Side-chain replacements in an antibody Fv directed at ribosomal protein uS15

The target was small ribosomal subunit protein uS15: MAVADLNKADIVKSNARSANDTGSPEVQVALLTARINELTPHFKLHAKDHHGRRGLLKMVNARKSLLSYLKRKDAARYTALIQKLGLRK

The starting Fv, numbered sequentially along each chain, was: VH: QVQLQQSGPRLVRPSQTLSLTCAISGDSDDDWVDAYSWIRQSPSRGLEWLGRTLYLTNWLNYYAVSVKSRITVNPDTSRNQFTLQLNSVTPEDTALYYCARDVVTYRPQDYIEYWGQGTLVTVSS VL: QSALTQPASVSGSPGQSITISCTGTSSDDGDYDYVSWYQQHPDKAPKVLLYDVSKRPSGVSSRFSGSKSGNTASLTISGLQAEDQADYHCSSIAKYNRTVFGGGTKLTVL

The two are predicted to dock like this:
Amino acid sequence: MAVADLNKADIVKSNARSANDTGSPEVQVALLTARINELTPHFKLHAKDHHGRRGLLKMVNARKSLLSYLKRKDAARYTALIQKLGLRK
Amino acid sequence: QVQLQQSGPRLVRPSQTLSLTCAISGDSDDDWVDAYSWIRQSPSRGLEWLGRTLYLTNWLNYYAVSVKSRITVNPDTSRNQFTLQLNSVTPEDTALYYCARDVVTYRPQDYIEYWGQGTLVTVSS
Amino acid sequence: QSALTQPASVSGSPGQSITISCTGTSSDDGDYDYVSWYQQHPDKAPKVLLYDVSKRPSGVSSRFSGSKSGNTASLTISGLQAEDQADYHCSSIAKYNRTVFGGGTKLTVL
């Protein structure tokens, strides 16, 4: 069990667009970002852990897709989210 | 589909810093992590990978052992480009320099799909 | 310390098959499980032929095939053609996400 799983409820609350929002792009991207940050140190050190690498890169691609969707639908929400989470490309 | 356009000087004096820029355009596959490399080529050493930058939540850098004390790769997302800085150059750094777009996906496969046109840099007094 | 060793040159006649080897040395960088191959014509950038030992990107001829046994990967070119005359480079990933290249092999089509 990773430390990010223990903080999931706080991440949902701080990124929710309304009470009980658990599925918006903002919430999903925030959860993915926390998980990616937790796993990045392992990725940097263990290039030969192909299973761990695959899982991490799937999350990176899922986040990229959600951000692309959000940018297409609402550029203001996209800009606010990337600034809030420190995501710069 | 992806185009990489290089710019930078062709002549650099020993002990100076070599700086090259790579501008990125075109469409990449949605599955690809943003990852870019610098590679150089000389008759004496063949192809030599110098470094890679890739984006997870922030940009991570990886450098070849032979140059790690002198090299910096800097992404510039606002200009859609990335740069190479190689400090304290000597004539042994004379080479044809390439920037490149790495294919890094969740599939267990890495390779270099797109290469810039190459910049021949001569280090000479 | 780690290097990928390729023969300096190989030759073959049109229509024949040739094989180029790429052997990794065991050292500080460990195993070389992932191998890719690049073709480079004079005055051109390299072009990927194979990745992950034997997989071909879209647009690469099935005349190019790859295999690996132990620390040695092989690129096989069947039905050799004049345009196959080029330099061939193998590449792999060392620890700490570092890329290494072999010394290169010049293929001459006779």

Every structure and binding outcome described here was predicted by computation rather than measured.

1. The predicted binding outcome for VH Y106S, relative to the starting design, was neutral. In CDR-H3, serine lay against target Arg54 and Lys58 as tyrosine had, and VH Leu56 gained contact with target Val60. The aromatic ring therefore appeared dispensable here. The starting design remained the current lead.

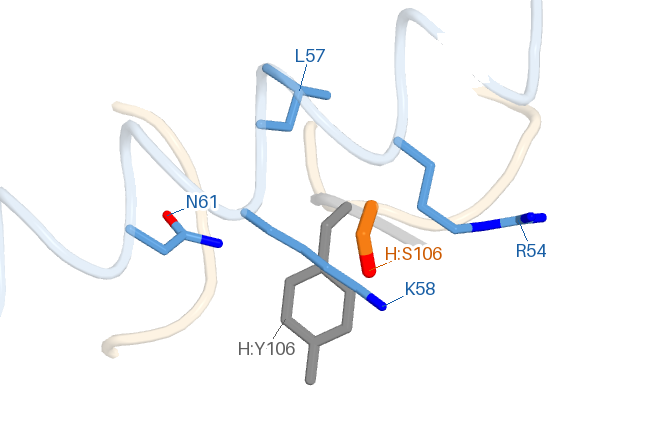
VH Y106S, with the old side chain in gray, the new in orange, and target Arg54, Leu57, Lys58 and Asn61 in blue. In every panel, a dashed line is a polar contact in that particular model; only those that persist from model to model count as bonds in the text.

2. With VH L60Q and VL G30V, the modelled complex seemed more tightly bound. In CDR-H2, glutamine kept the leucine's contact with target Thr40 but not with Lys44. In CDR-L1, valine only grazed target Ala47 and Lys48, much as glycine had grazed Lys48. Elsewhere, the VH Thr105 backbone gained a hydrogen bond to target Arg53, while VL Asp31 met target Ala47 and hydrogen-bonded to His50. These indirect changes may have helped, but neither replacement could be credited alone. Both were carried forward.

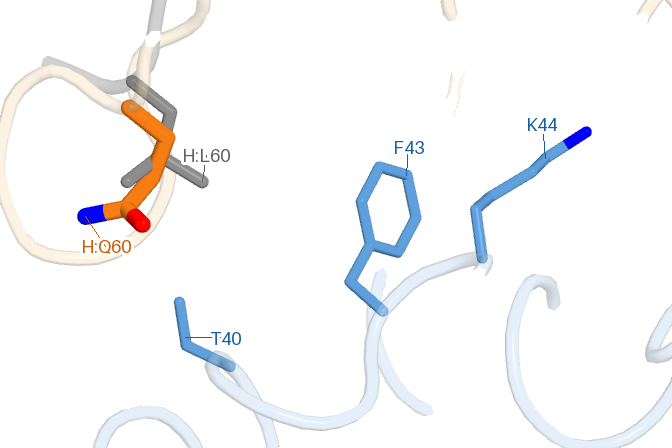
VH L60Q beside target Thr40, Phe43 and Lys44.

3. The VH V33E mutant was predicted to bind far worse than the current lead. This CDR-H1 valine had lightly touched target Leu57 and Val60, whereas glutamate lay against Lys64 in a shifted pose. VH Trp32 reached target Leu67 and Tyr78, but hydrogen bonds to target Lys64 and Lys89 disappeared. A carboxylate was probably ill suited to the valine's nonpolar surroundings.

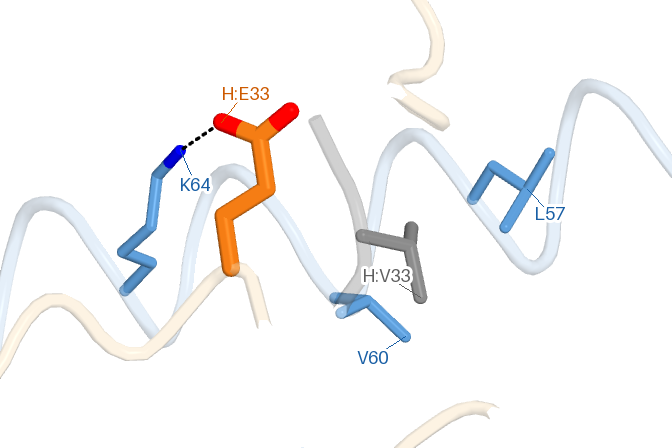
VH V33E beside target Leu57, Val60 and Lys64.

4. Against the current lead, the computed outcome for VH L56M was a loss. The CDR-H2 leucine had rested on target Thr40 and Phe43; methionine instead met target Leu56 and Val60, keeping the backbone hydrogen bond to Arg63. The pose moved, and contacts with target Lys89 were lost. Hydrophobicity alone seemed insufficient, perhaps because branched leucine fitted better than a longer, flexible chain.

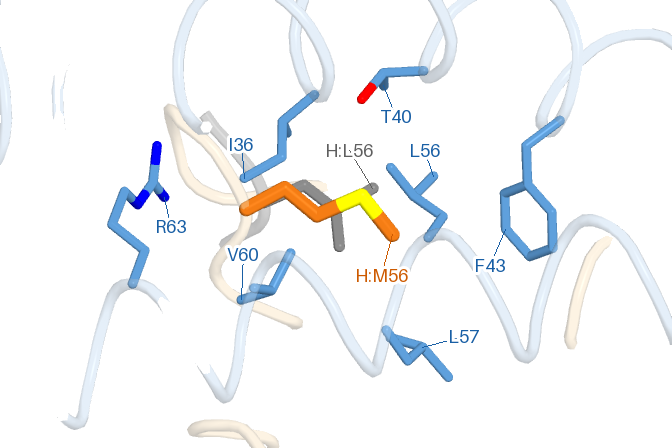
VH L56M among target Thr40, Phe43, Leu56, Val60 and Arg63.

5. With VH T105V, the predicted complex seemed more loosely bound. The backbone hydrogen bond from this CDR-H3 position switched from target Arg53 to Asn61 as the pose shifted, and VH Asp34 lost its salt bridge to target Lys89. Since valine is close to threonine in shape, the result suggested that the hydroxyl helped position the loop.

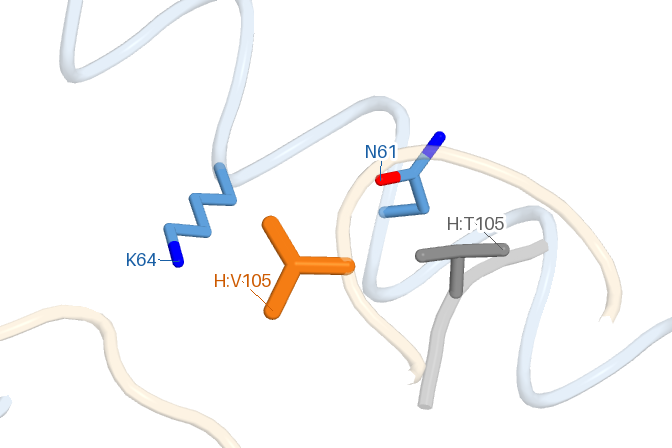
VH T105V near target Asn61 and Lys64, with the old binder superposed on the new pose.

6. For the VL N97S mutant, the interface was predicted to bind worse. Asparagine in CDR-L3 had lain against target Lys44, while serine only brushed Phe43. VH Tyr62 and VL Tyr96 took up contact with target Lys44, but contacts with target His46, Ala47 and Arg53 were lost elsewhere. Serine may have been too short to take the amide's place.

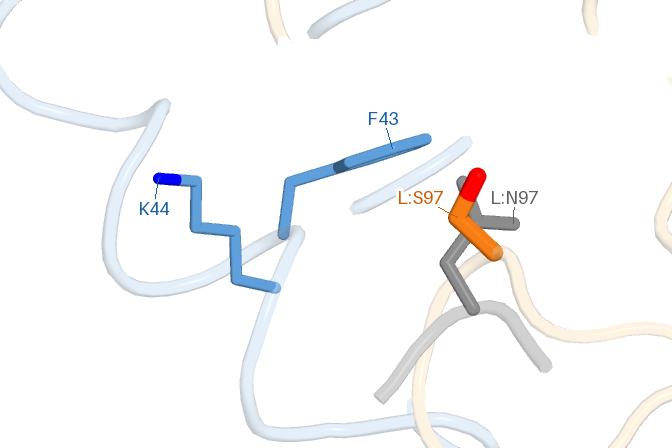
VL N97S beside target Phe43 and Lys44.

7. The modelled outcome for VH W59Y with VL N97I was a loss in binding. Tyrosine hydrogen-bonded to target Arg88, where tryptophan had scarcely reached Lys89, and isoleucine lay on target Phe43 in place of Lys44. Elsewhere, contacts with target Lys89 fell away, and VH Arg101 approached the like-charged target Lys64. The replacements could not be separated, although VL position 97 had again given up its contact with target Lys44.

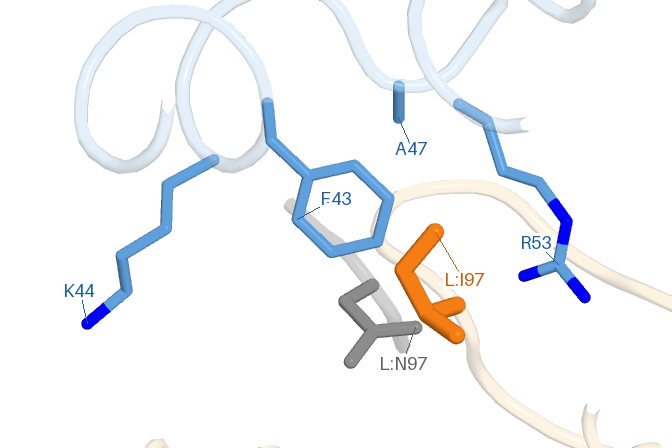
VL N97I among target Phe43, Lys44, Ala47 and Arg53.

8. With VH L56K, the computed complex seemed far more loosely bound. No reliable pose emerged, so new contacts could not be assigned. Leucine had covered target Thr40 and Phe43, and burying a charge on that surface, near target Arg63, was probably costly.

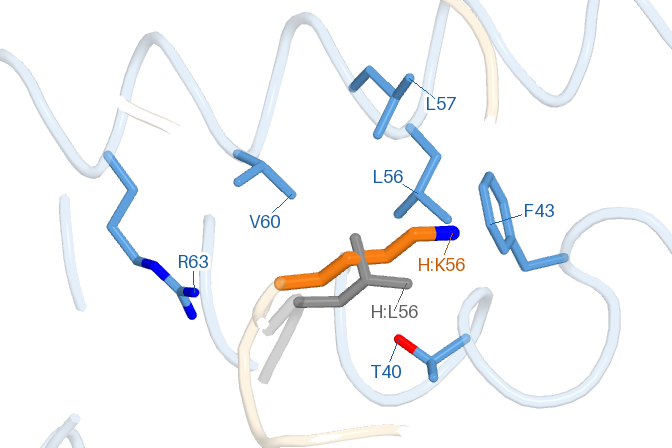
VH L56K superposed on the earlier pose, with target Thr40, Phe43, Val60 and Arg63.

9. The VH R107G mutant was expected to bind worse. Its backbone hydrogen bond to target Arg53 persisted, and neighbouring VH Tyr106 gained hydrogen bonds to target Arg54 and Asn61, but VL lost contacts with target Lys44, His46 and Ala47. Glycine may have loosened CDR-H3 and thereby unsettled the adjacent VL loops.

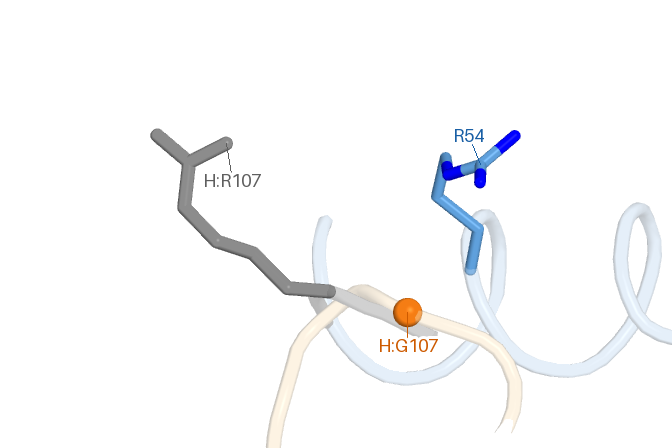
VH R107G near target Arg54, with the old binder superposed on the new pose.

10. Relative to the current lead, the predicted outcome for VH P108K was a gain. Lysine, like proline, hydrogen-bonded through its backbone to target Arg53, and VL Lys95 lost contact with target His46, so the contacts did not explain the result. Relief of proline's constraint on CDR-H3 was one possibility. This mutant became the current lead.

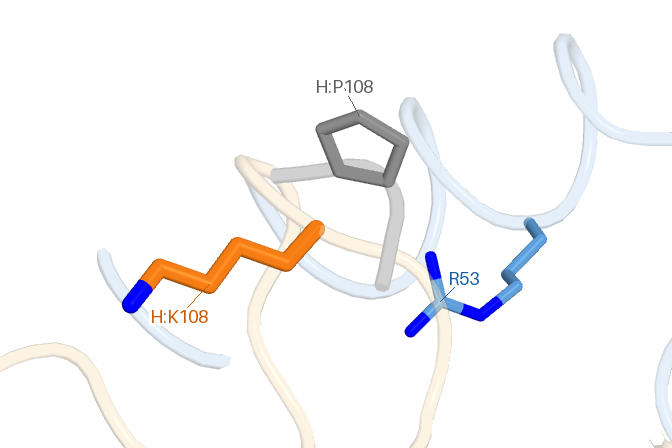
VH P108K beside target Arg53.

11. With VH K108S, the modelled complex seemed about as tightly bound as before. The backbone bond to target Arg53 remained, while VH Gln60 and VL Asp33 gained hydrogen bonds to target Lys44 and His50, respectively. The tolerance of serine suggested that removing proline had mattered more than adding a charge. Lysine was retained.

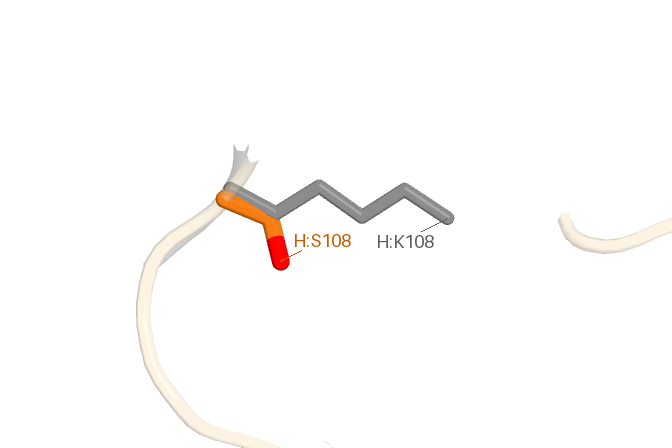
VH K108S, with no target residue near enough to be drawn.

12. For the VH D30Y mutant, the interface was predicted to bind better. Aspartate in CDR-H1 had offered only a backbone hydrogen bond to target Lys64. Tyrosine kept that bond, lay along Lys64, and hydrogen-bonded to the target backbone at Lys64 and Ser65. Its ring plausibly suited the lysine's aliphatic stem while carrying a hydroxyl within reach of the helix. The replacement joined the current lead.

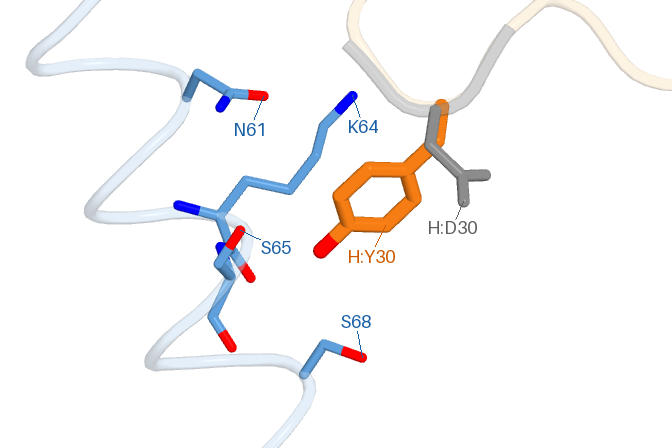
VH D30Y beside target Asn61, Lys64, Ser65 and Ser68.

13. The computed binding outcome for VH Y55Q with VH T57Y was a large loss. In the current lead, VH Tyr55 lay against target Arg88 and bonded to its backbone, while VH Thr57 hydrogen-bonded to target Asn37 and Arg63. The mutant could not be placed with confidence. Removal of the first ring, crowding by the second, or both might have been responsible.

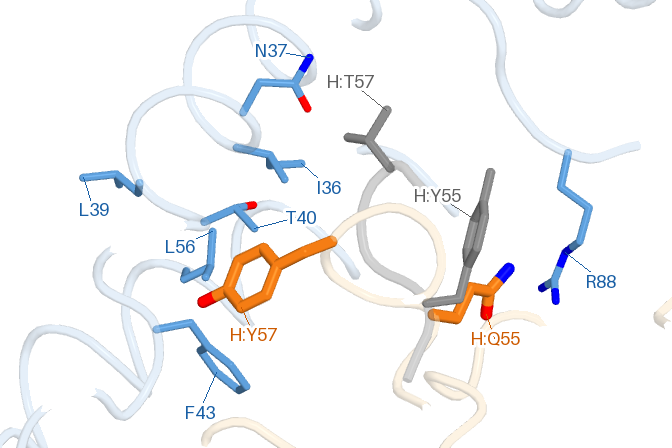
VH Y55Q and T57Y superposed on the earlier pose, with target Asn37, Thr40, Phe43 and Arg88.

14. With VH L56W and VH D110W, the predicted complex seemed far more loosely bound, and its arrangement was uncertain. Leucine had fitted against target Thr40 and Phe43, and the CDR-H3 aspartate had formed salt bridges with target Lys44 and Arg53. Excess bulk and lost charge pairing were both plausible causes, but neither was isolated.

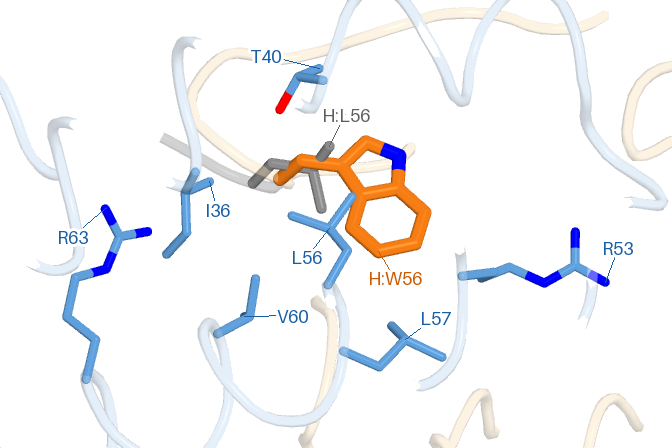
VH L56W among target Ile36, Thr40, Leu56, Val60 and Arg63.

15. The VL D31Q mutant was computed to bind worse. Glutamine kept the hydrogen bond to target His50 and leaned on that residue, but gave up the aspartate's contacts with target Ala47 and Lys48. VH Tyr106 gained a backbone bond to target Arg54, apparently without compensating. A short, acidic side chain probably suited this basic region better.

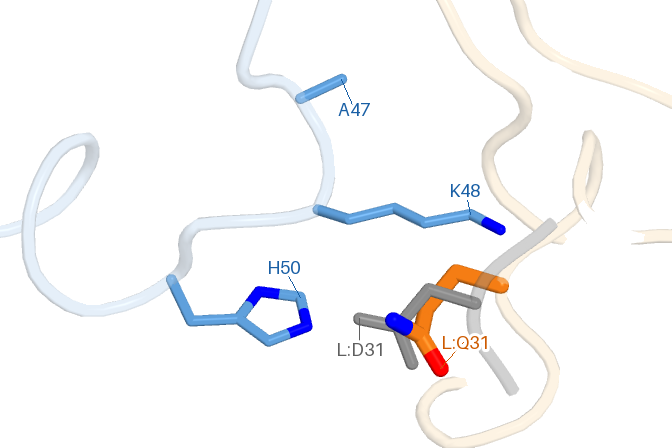
VL D31Q beside target Ala47, Lys48 and His50.

16. Compared with the current lead, the predicted outcome for VH L56G was a large loss. Glycine removed the side chain that had covered target Thr40 and Phe43, and no dependable pose remained. Together with the methionine and lysine mutants, this implied a need for a nonpolar side chain of leucine's size and shape.

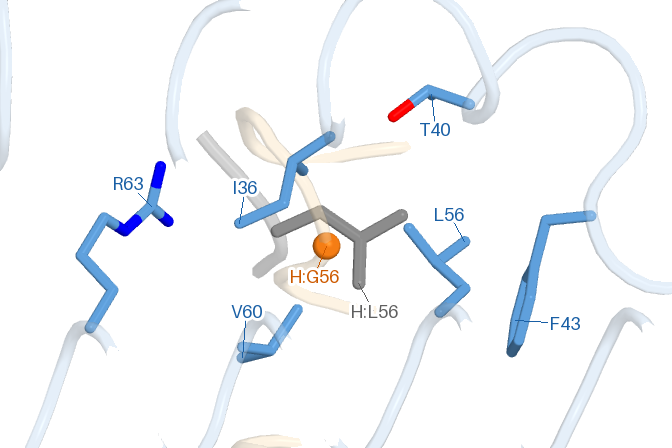
VH L56G superposed on the earlier pose, with target Ile36, Thr40, Phe43 and Arg63.

The best design overall carried VH D30Y, L60Q and P108K with VL G30V, and was predicted to bind far better than the starting Fv, through a confidently modelled interface. Its sequence was: VH: QVQLQQSGPRLVRPSQTLSLTCAISGDSDYDWVDAYSWIRQSPSRGLEWLGRTLYLTNWQNYYAVSVKSRITVNPDTSRNQFTLQLNSVTPEDTALYYCARDVVTYRKQDYIEYWGQGTLVTVSS VL: QSALTQPASVSGSPGQSITISCTGTSSDDVDYDYVSWYQQHPDKAPKVLLYDVSKRPSGVSSRFSGSKSGNTASLTISGLQAEDQADYHCSSIAKYNRTVFGGGTKLTVL

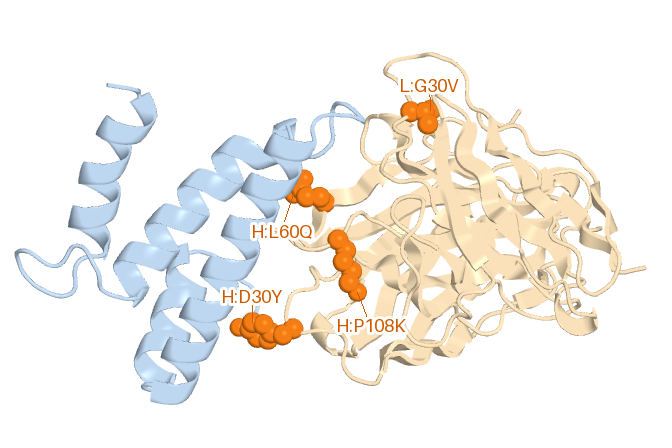
The final complex, with the target in pale blue, the binder in pale orange, and side chains differing from the start as orange spheres.

Taken together, the predictions favored a binder with leucine at VH 56 against target Thr40 and Phe43, flanked by VH Tyr55 on target Arg88 and VH Thr57 bonding to target Asn37 and Arg63, although these flanking residues were tested only jointly. In CDR-H1, they favored tyrosine at VH 30 against target Lys64 and a small nonpolar residue at VH 33. CDR-H3 held target Arg53 largely through its backbone, and fared best with VH Thr105, VH Arg107 and lysine or serine at VH 108. VH Asp110 supplied a complementary charge, but was never replaced alone. In VL, the preferred residues were short and polar: Asp31 at target His50 and Asn97 at target Lys44. The predictions argued against charge at VH 33 or 56, any tested departure from VH Leu56, glycine at VH 107 and proline at VH 108.